User: The target is a DUF2508 family protein from Bacillota, possibly a single domain of it: MDARLEENLKAVLAKAATLAAGFFEPPRTALPVTDLYTAVEEAKADWVAARQYFETVTDPDLIDFAIFNLEAAERRYTYLLKQARACGGTG

The starting binder is: MRSRASRRARREVYRRELRKALREITKIFPPPPPENFSSPQDRIEWELDVMELRRKAKREVFEAVAKLQ

Co-folded model of the target and the binder:
């Protein structure tokens, strides 16, 4: 077997393992303040999108999902707001 | 005797009333934000107060709608 081919195969497998690890590993430390504010804005956008989906859903079988999705987005946004308050309000 | 269609009709009324009530909460909360916030912390406190009021109102809606069943 060609050593170059074997090395390329190992590199592909290492990339796959790194990608999978990124999906399953949490951040190593608490978010910096700037990253936390970014997460707050992303959570707000997700909440707005969940409201719009709830406003537009017409399939009766999807209404319960839309309500659950809206609840989840609200709780995540509230959680991140609380984290941002704790970081910004060190007093 | 009551049937599958009767149960479906009750579920549809429940969903319709819940959706209607949640839409009313959206119109009432959040209130219009202040024109300016003095700081990012003031904005965050305002948003948290709004989200807390929404959660309280929604809990009352869920409880009231559950009684329709």
């Amino acid at each position: 077997m060609d050593a170059r081919l074997e090395e390329n195969l190992k590199a592909v497998l290492a990339k796959a393992a790194t990608l999978a690890a990124g999906f399953f590993e949490p951040p190593r430390t608490a978010l910096p303040v700037t990253d936390l504010y970014t997460a707050v804005e992303e959570a707000k956008a997700d909440w707005v999108a969940a409201r719009q989906y709830f406003e537009t859903v017409t399939d009766p079988d999807l209404i319960d999902f839309a309500i659950f999705n809206l609840e989840a987005a609200e709780r995540r946004y509230t959680y991140l707001l609380k984290q941002a308050r704790a970081c910004g309000g060190t007093g | 005797m009551r049937s599958r269609a009767s149960r479906r009709a009750r579920r549809e009324v429940y969903r319709r009333e819940l959706r209607k009530a949640l839409r009313e909460i959206t119109k009432i909360f959040p209130p219009p934000p202040p024109e300016n916030f003095s700081s990012p912390q003031d904005r965050i406190e305002w948003e948290l107060d709004v989200m807390e009021l929404r959660r309280k109102a929604k809990r009352e809606v869920f409880e009231a709608v559950a009684k329709l069943q």

How does it sit?

Expert: It lays two helices along a mostly helical site. On the first, L18, R19 and L22 meet target F54, V57 and I67. On the second, I44, L48 and M51 cover a stretch including target Y37, W47, Y77 and L81, with salt bridges nearby. Every structure and binding effect here is computed, not measured.

User: What is the predicted effect of R23->N/I44->T on binding?

Expert: Decline, a large one. In the starting design, our baseline, R23 pairs with target E55, and I44 nestles among target Y37, L81, A84 and R85. Asparagine drops the charge and threonine is smaller and more polar. Either could matter, and the model cannot place this binder reliably.

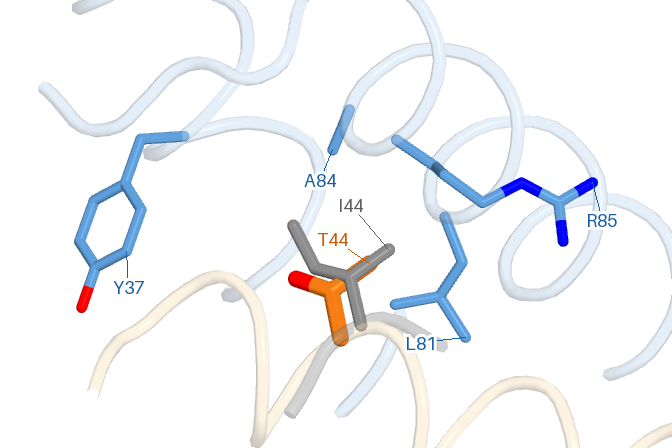
I44->T beside target Y37, L81, A84 and R85, with the old side chain gray, the new one orange and target residues blue. Each close-up shows one of several predicted models, with close polar atoms joined by dashes; a bond that most other predictions lack is treated as absent in the text.

User: How does predicted affinity change with R19->I/M51->H?

Expert: It falls. R19 hydrogen-bonds to the target backbone at F54, E55 and V57, which isoleucine's side chain cannot do. Histidine may also suit target W47 and Y77 less than flexible, nonpolar M51. The new pose is too uncertain to check either idea.

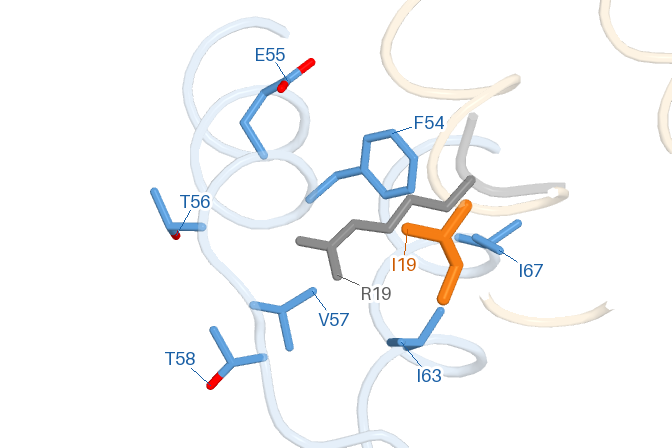
R19->I, laid onto the baseline pose, near target F54, E55 and V57.

User: If built, would L18->M/R19->M beat the baseline?

Expert: Probably not; they are predicted to be about even. M18 loses leucine's contact with target I67. M19 gives up the backbone hydrogen bonds but lies against target F54 and I63, so those bonds appear dispensable here.

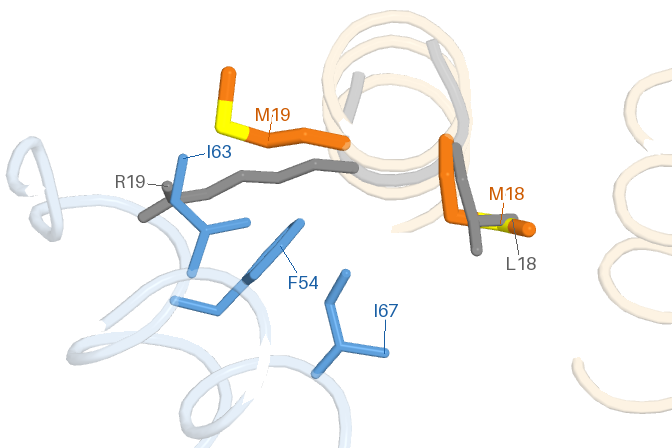
L18->M/R19->M near target F54, I63 and I67, with the old binder laid onto the new pose.

User: What is the forecast for I44->G/E45->D?

Expert: Decline, and steep, with no trustworthy pose. Glycine removes the side chain filling the target's Y37 and L81 patch and tends to loosen helices. Aspartate shortens the acid that reaches target R85. Both designs that shrink I44 fare badly, suggesting its bulk matters.

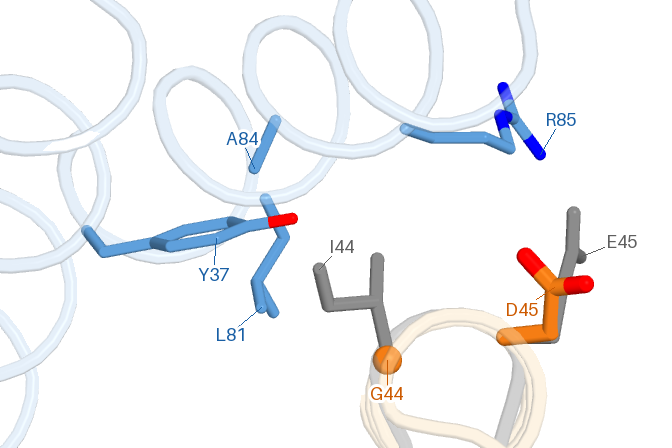
I44->G/E45->D, laid onto the baseline pose, near target Y37, L81, A84 and R85.

User: What happens to predicted affinity with R23->E/R55->E?

Expert: It holds steady, though the pose shifts. E23 rests on target F54 instead of pairing with target E55, so that bridge seems optional. Binder position 55 merely trades a like-charged neighbor, target R75, for another, target E74.

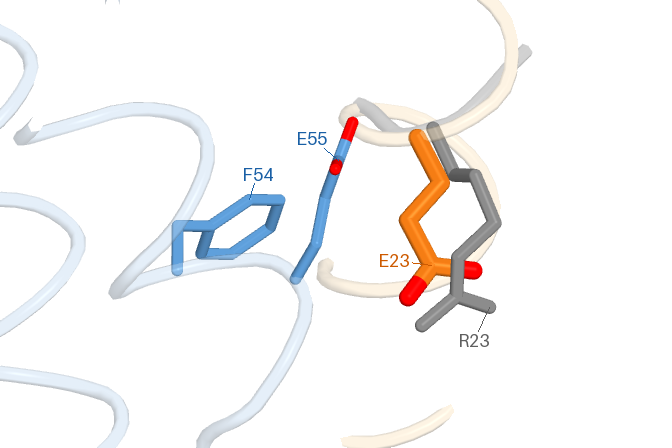
R23->E beside target F54 and E55.

User: Would E45->D/F62->I outdo the baseline?

Expert: Probably not; the prediction is a tie. D45 only grazes target R85, and I62 loses phenylalanine's contacts with target I67 and E71. The binder moves, and its R19 releases the backbone of target E55. The contacts don't explain why these losses cost so little.

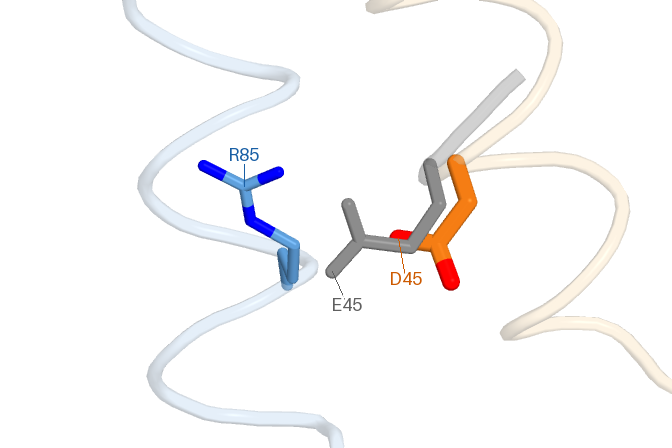
E45->D beside target R85.

User: Give me a word for predicted binding with R15->L/E45->D.

Expert: Improvement. L15 rests against target D64 where arginine made a salt bridge, but the pose shifts and binder R11 takes over that pairing. D45 again just brushes target R85. Adding packing while keeping a bridge may explain the gain, though neither edit is tested alone. Both enter the baseline.

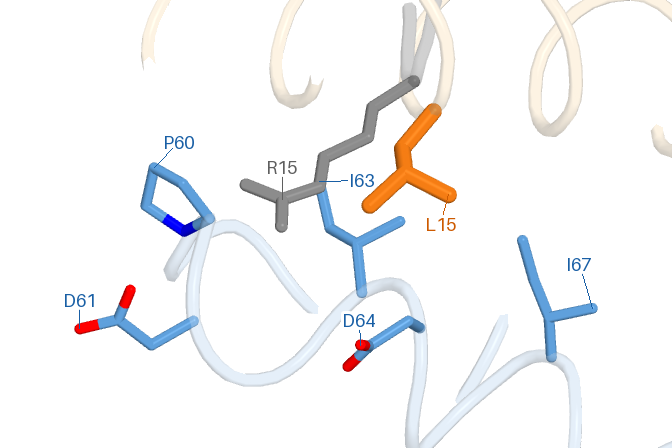
R15->L near target I63, D64 and I67.

User: Which way does predicted affinity go with E12->L/T26->E?

Expert: It rises. L12 keeps the contact with target P60 while removing an acid close to target D61. T26 simply leaned on target R51, whereas E26 forms a salt bridge with it. Both edits plausibly improve the charge match, and both carry forward.

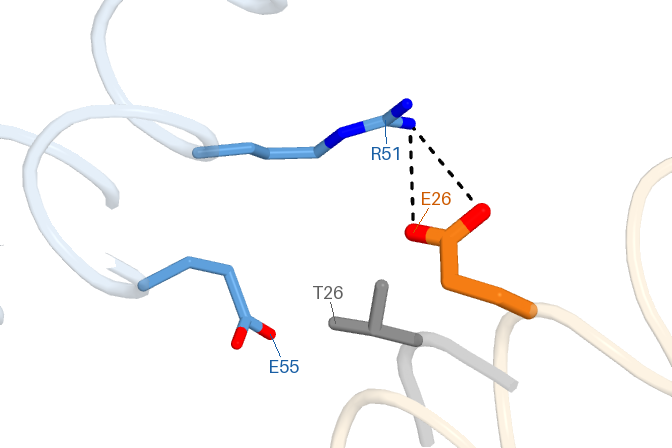
T26->E beside target R51 and E55.

User: Is E26->R/R43->T likely to surpass the baseline?

Expert: Probably not; it is predicted to fall far short. R26 gains a bridge to target E55 but puts positive charge beside its former partner, target R51. T43 loses arginine's bridge to target E41. Either broken pairing could be responsible.

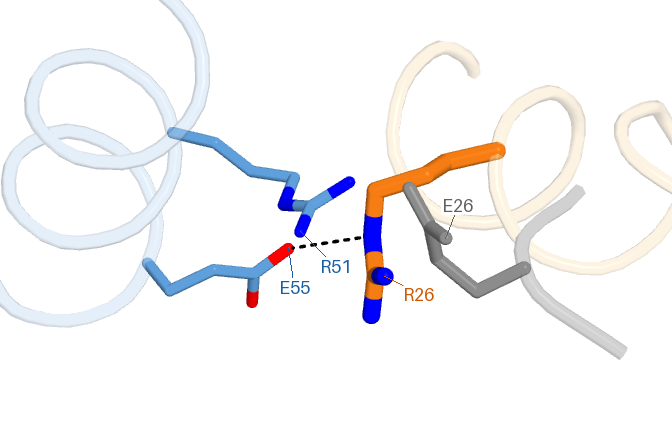
E26->R beside target R51 and E55.

User: What is expected of P40->K/L48->A?

Expert: Improvement. K40 touches target Y37, as proline did. A48 gives up most of leucine's contact with target L81, K82 and R85. However, binder D45 now bridges to target R85, and binder P30 meets target W47. The smaller residue may let the helix settle closer, or replacing proline may help. This becomes the baseline.

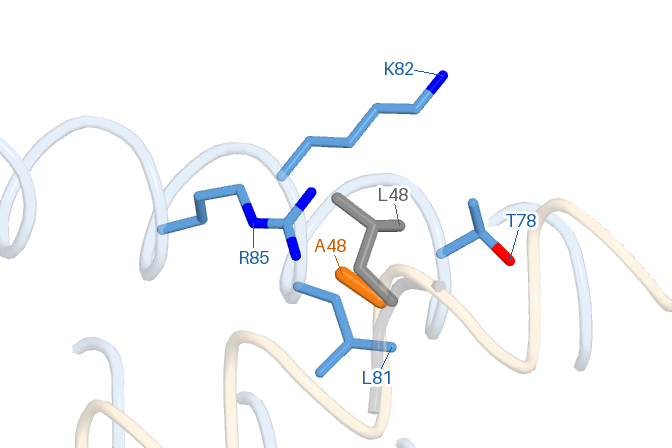
L48->A near target L81, K82 and R85.

User: How does predicted affinity respond to S6->E/L22->F?

Expert: It falls sharply. Neither residue at binder position 6 holds a target contact. F22 keeps target F54 but swaps I67 for L70, while binder L15 leaves target D64 and binder R19 leaves target I63. The ring may be too bulky for leucine's place.

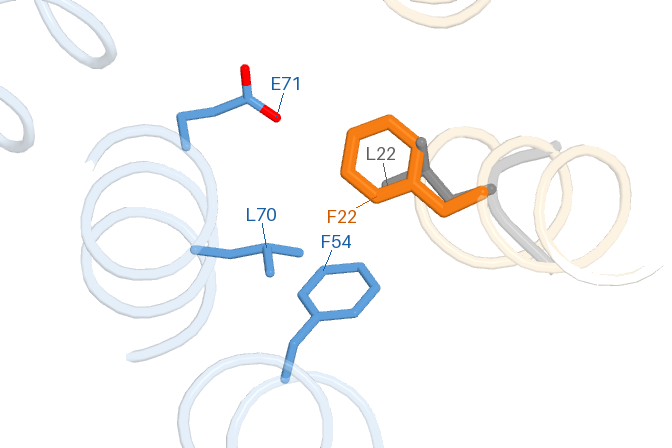
L22->F near target F54, L70 and E71, with the old binder laid onto the new pose.

User: Would D45->Q/A48->V bind better than the baseline?

Expert: Probably not; it is expected to fall short. V48 adds contact with target L81 and K82, but neutral Q45 hardly reaches target R85, and binder D49 loses its bridge to that arginine too. The extra packing seems not to repay the lost charge pairing.

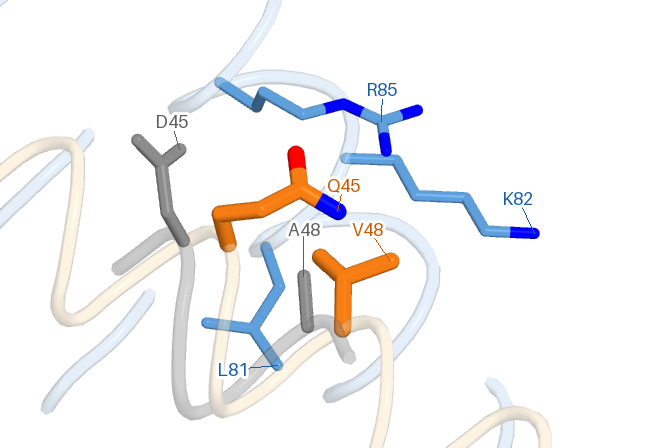
D45->Q/A48->V near target L81, K82 and R85.

User: What verdict describes predicted binding with R11->K/P31->L?

Expert: Decline. K11 keeps the charge but loses arginine's bridge to target D64. Binder loop position 31 has no lasting target contact either way, though removing proline could loosen the loop.

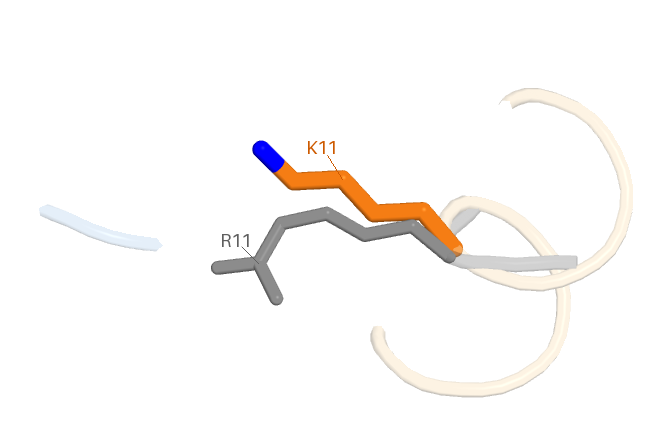
R11->K, with the old binder laid onto the new pose and no target residue close enough to draw.

User: And the change in predicted affinity for R11->K/R54->Q?

Expert: It drops steeply. Here K11 does reach target D64, which points suspicion at Q54. Binder R54 lay against target W47 and paired with target E74; the shorter, neutral glutamine only skims W47. The pose shifts, and binder L22 loses target I67.

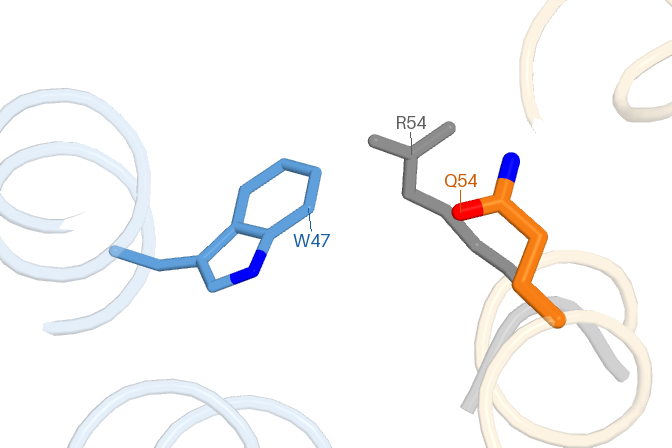
R54->Q beside target W47, with the old binder laid onto the new pose.

User: Could L22->F/R54->Q beat the baseline?

Expert: Probably not; the prediction puts it far behind. F22 again trades target I67 for L70, Q54 loses the bridge to target E74, and the binder shifts. Each edit has appeared in another large decline, so their shares are unclear.

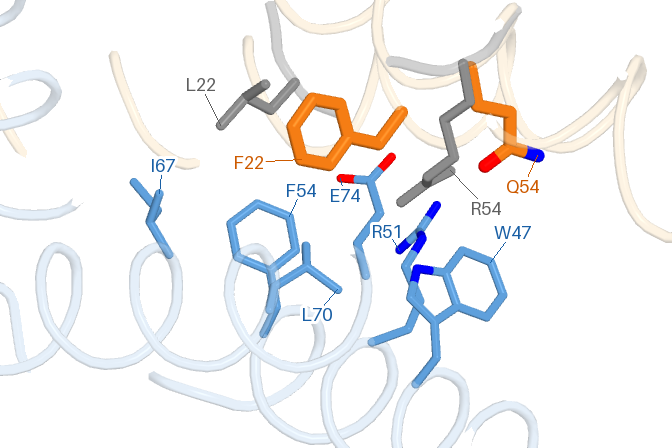
L22->F/R54->Q near target W47, F54, I67, L70 and E74.

User: Sum up the prediction for A48->W/M51->I.

Expert: Decline. W48 spreads over target T78, L81, K82 and R85, and I51 keeps methionine's partners while adding target T78. Yet target R85 loses its backbone hydrogen bond with binder D45 and its bridge with binder D49. As with valine, bulk at 48 may disturb that polar network.

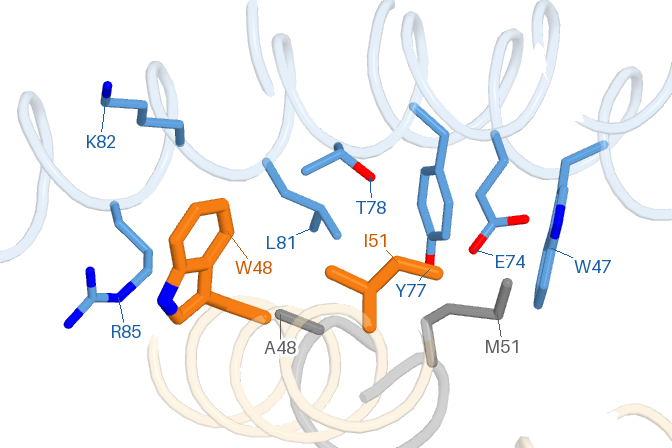
A48->W/M51->I near target W47, Y77, T78, L81 and R85.

User: What does E26->L/Q41->R do to predicted affinity?

Expert: It falls a long way. L26 touches target R51 and F54 but cannot form a salt bridge. R41 loses glutamine's hydrogen bonds to target Y37 and the A84 backbone, reaching the G88 backbone instead. Binder R54 also slips off target W47. The lost polar contacts are plausible causes.

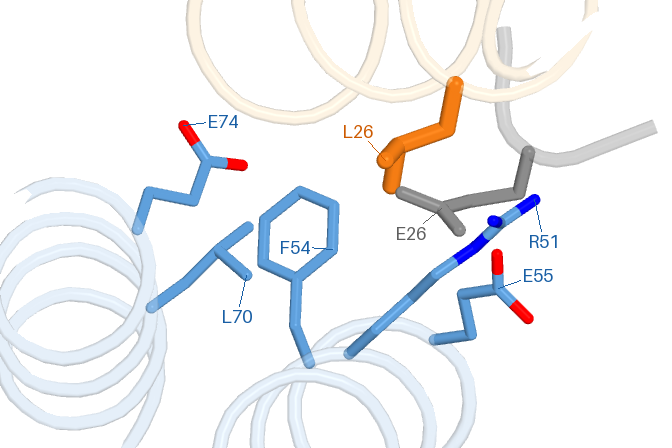
E26->L near target R51, F54 and E55.

User: Would R54->D/K58->R come out ahead of the baseline?

Expert: Probably not; it is predicted to trail badly. D54 faces target E74 with a like charge. R58 loses lysine's bridges to target E71 and E74 and sits near positive target R51. Both edits appear to turn attraction into repulsion.

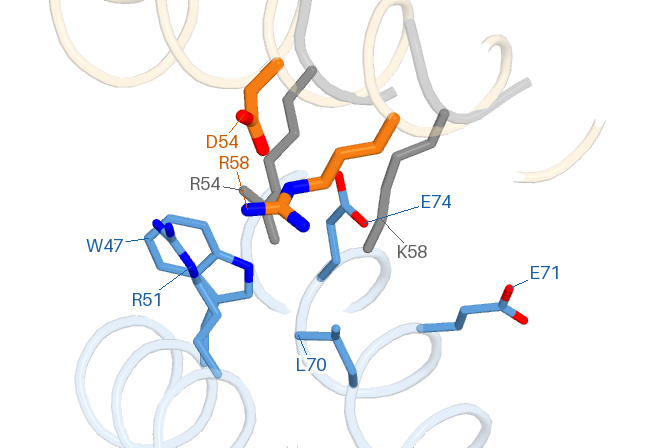
R54->D/K58->R near target W47, R51, E71 and E74.

User: Which design is best overall?

Expert: The one carrying E12->L/R15->L/T26->E/P40->K/E45->D/L48->A. It is predicted to bind far better than the start, with a confidently modelled interface.

Its sequence is: MRSRASRRARRLVYLRELRKALREIEKIFPPPPPENFSSKQDRIDWEADVMELRRKAKREVFEAVAKLQ

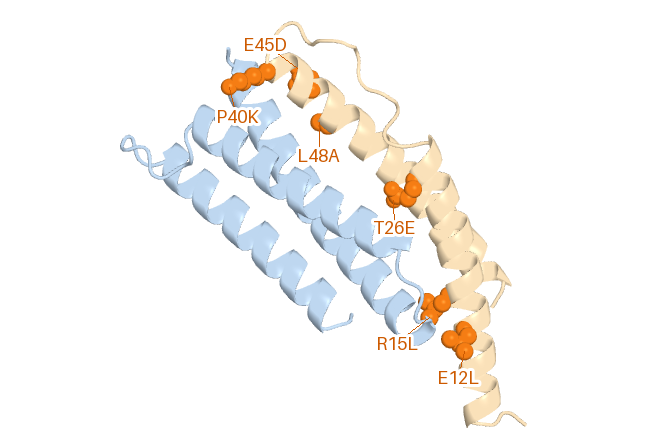
The final complex, with the target pale blue, the binder pale orange and side chains that differ from the start as orange spheres.

User: What does this target want from a binder?

Expert: The predictions favor a nonpolar core framed by matched charges, though the paired edits leave each position's role an inference. The core has binder L22 on target F54 and I67, I44 in the Y37 and L81 patch, and M51 against target W47 and Y77.

Around it, they favor binder R11 for target D64, an acid at 26 for target R51, R54 and K58 for target E74 and E71, and acids at 45 and 49 for target R85. Leucines at 12 and 15, lysine at 40 and alanine at 48 accompany the gains, while binder 18, 23, 55 and 62 seem more forgiving.

They disfavor shrinking binder 44, putting a ring at 22, enlarging A48, and removing or reversing the charges at 26 and 54.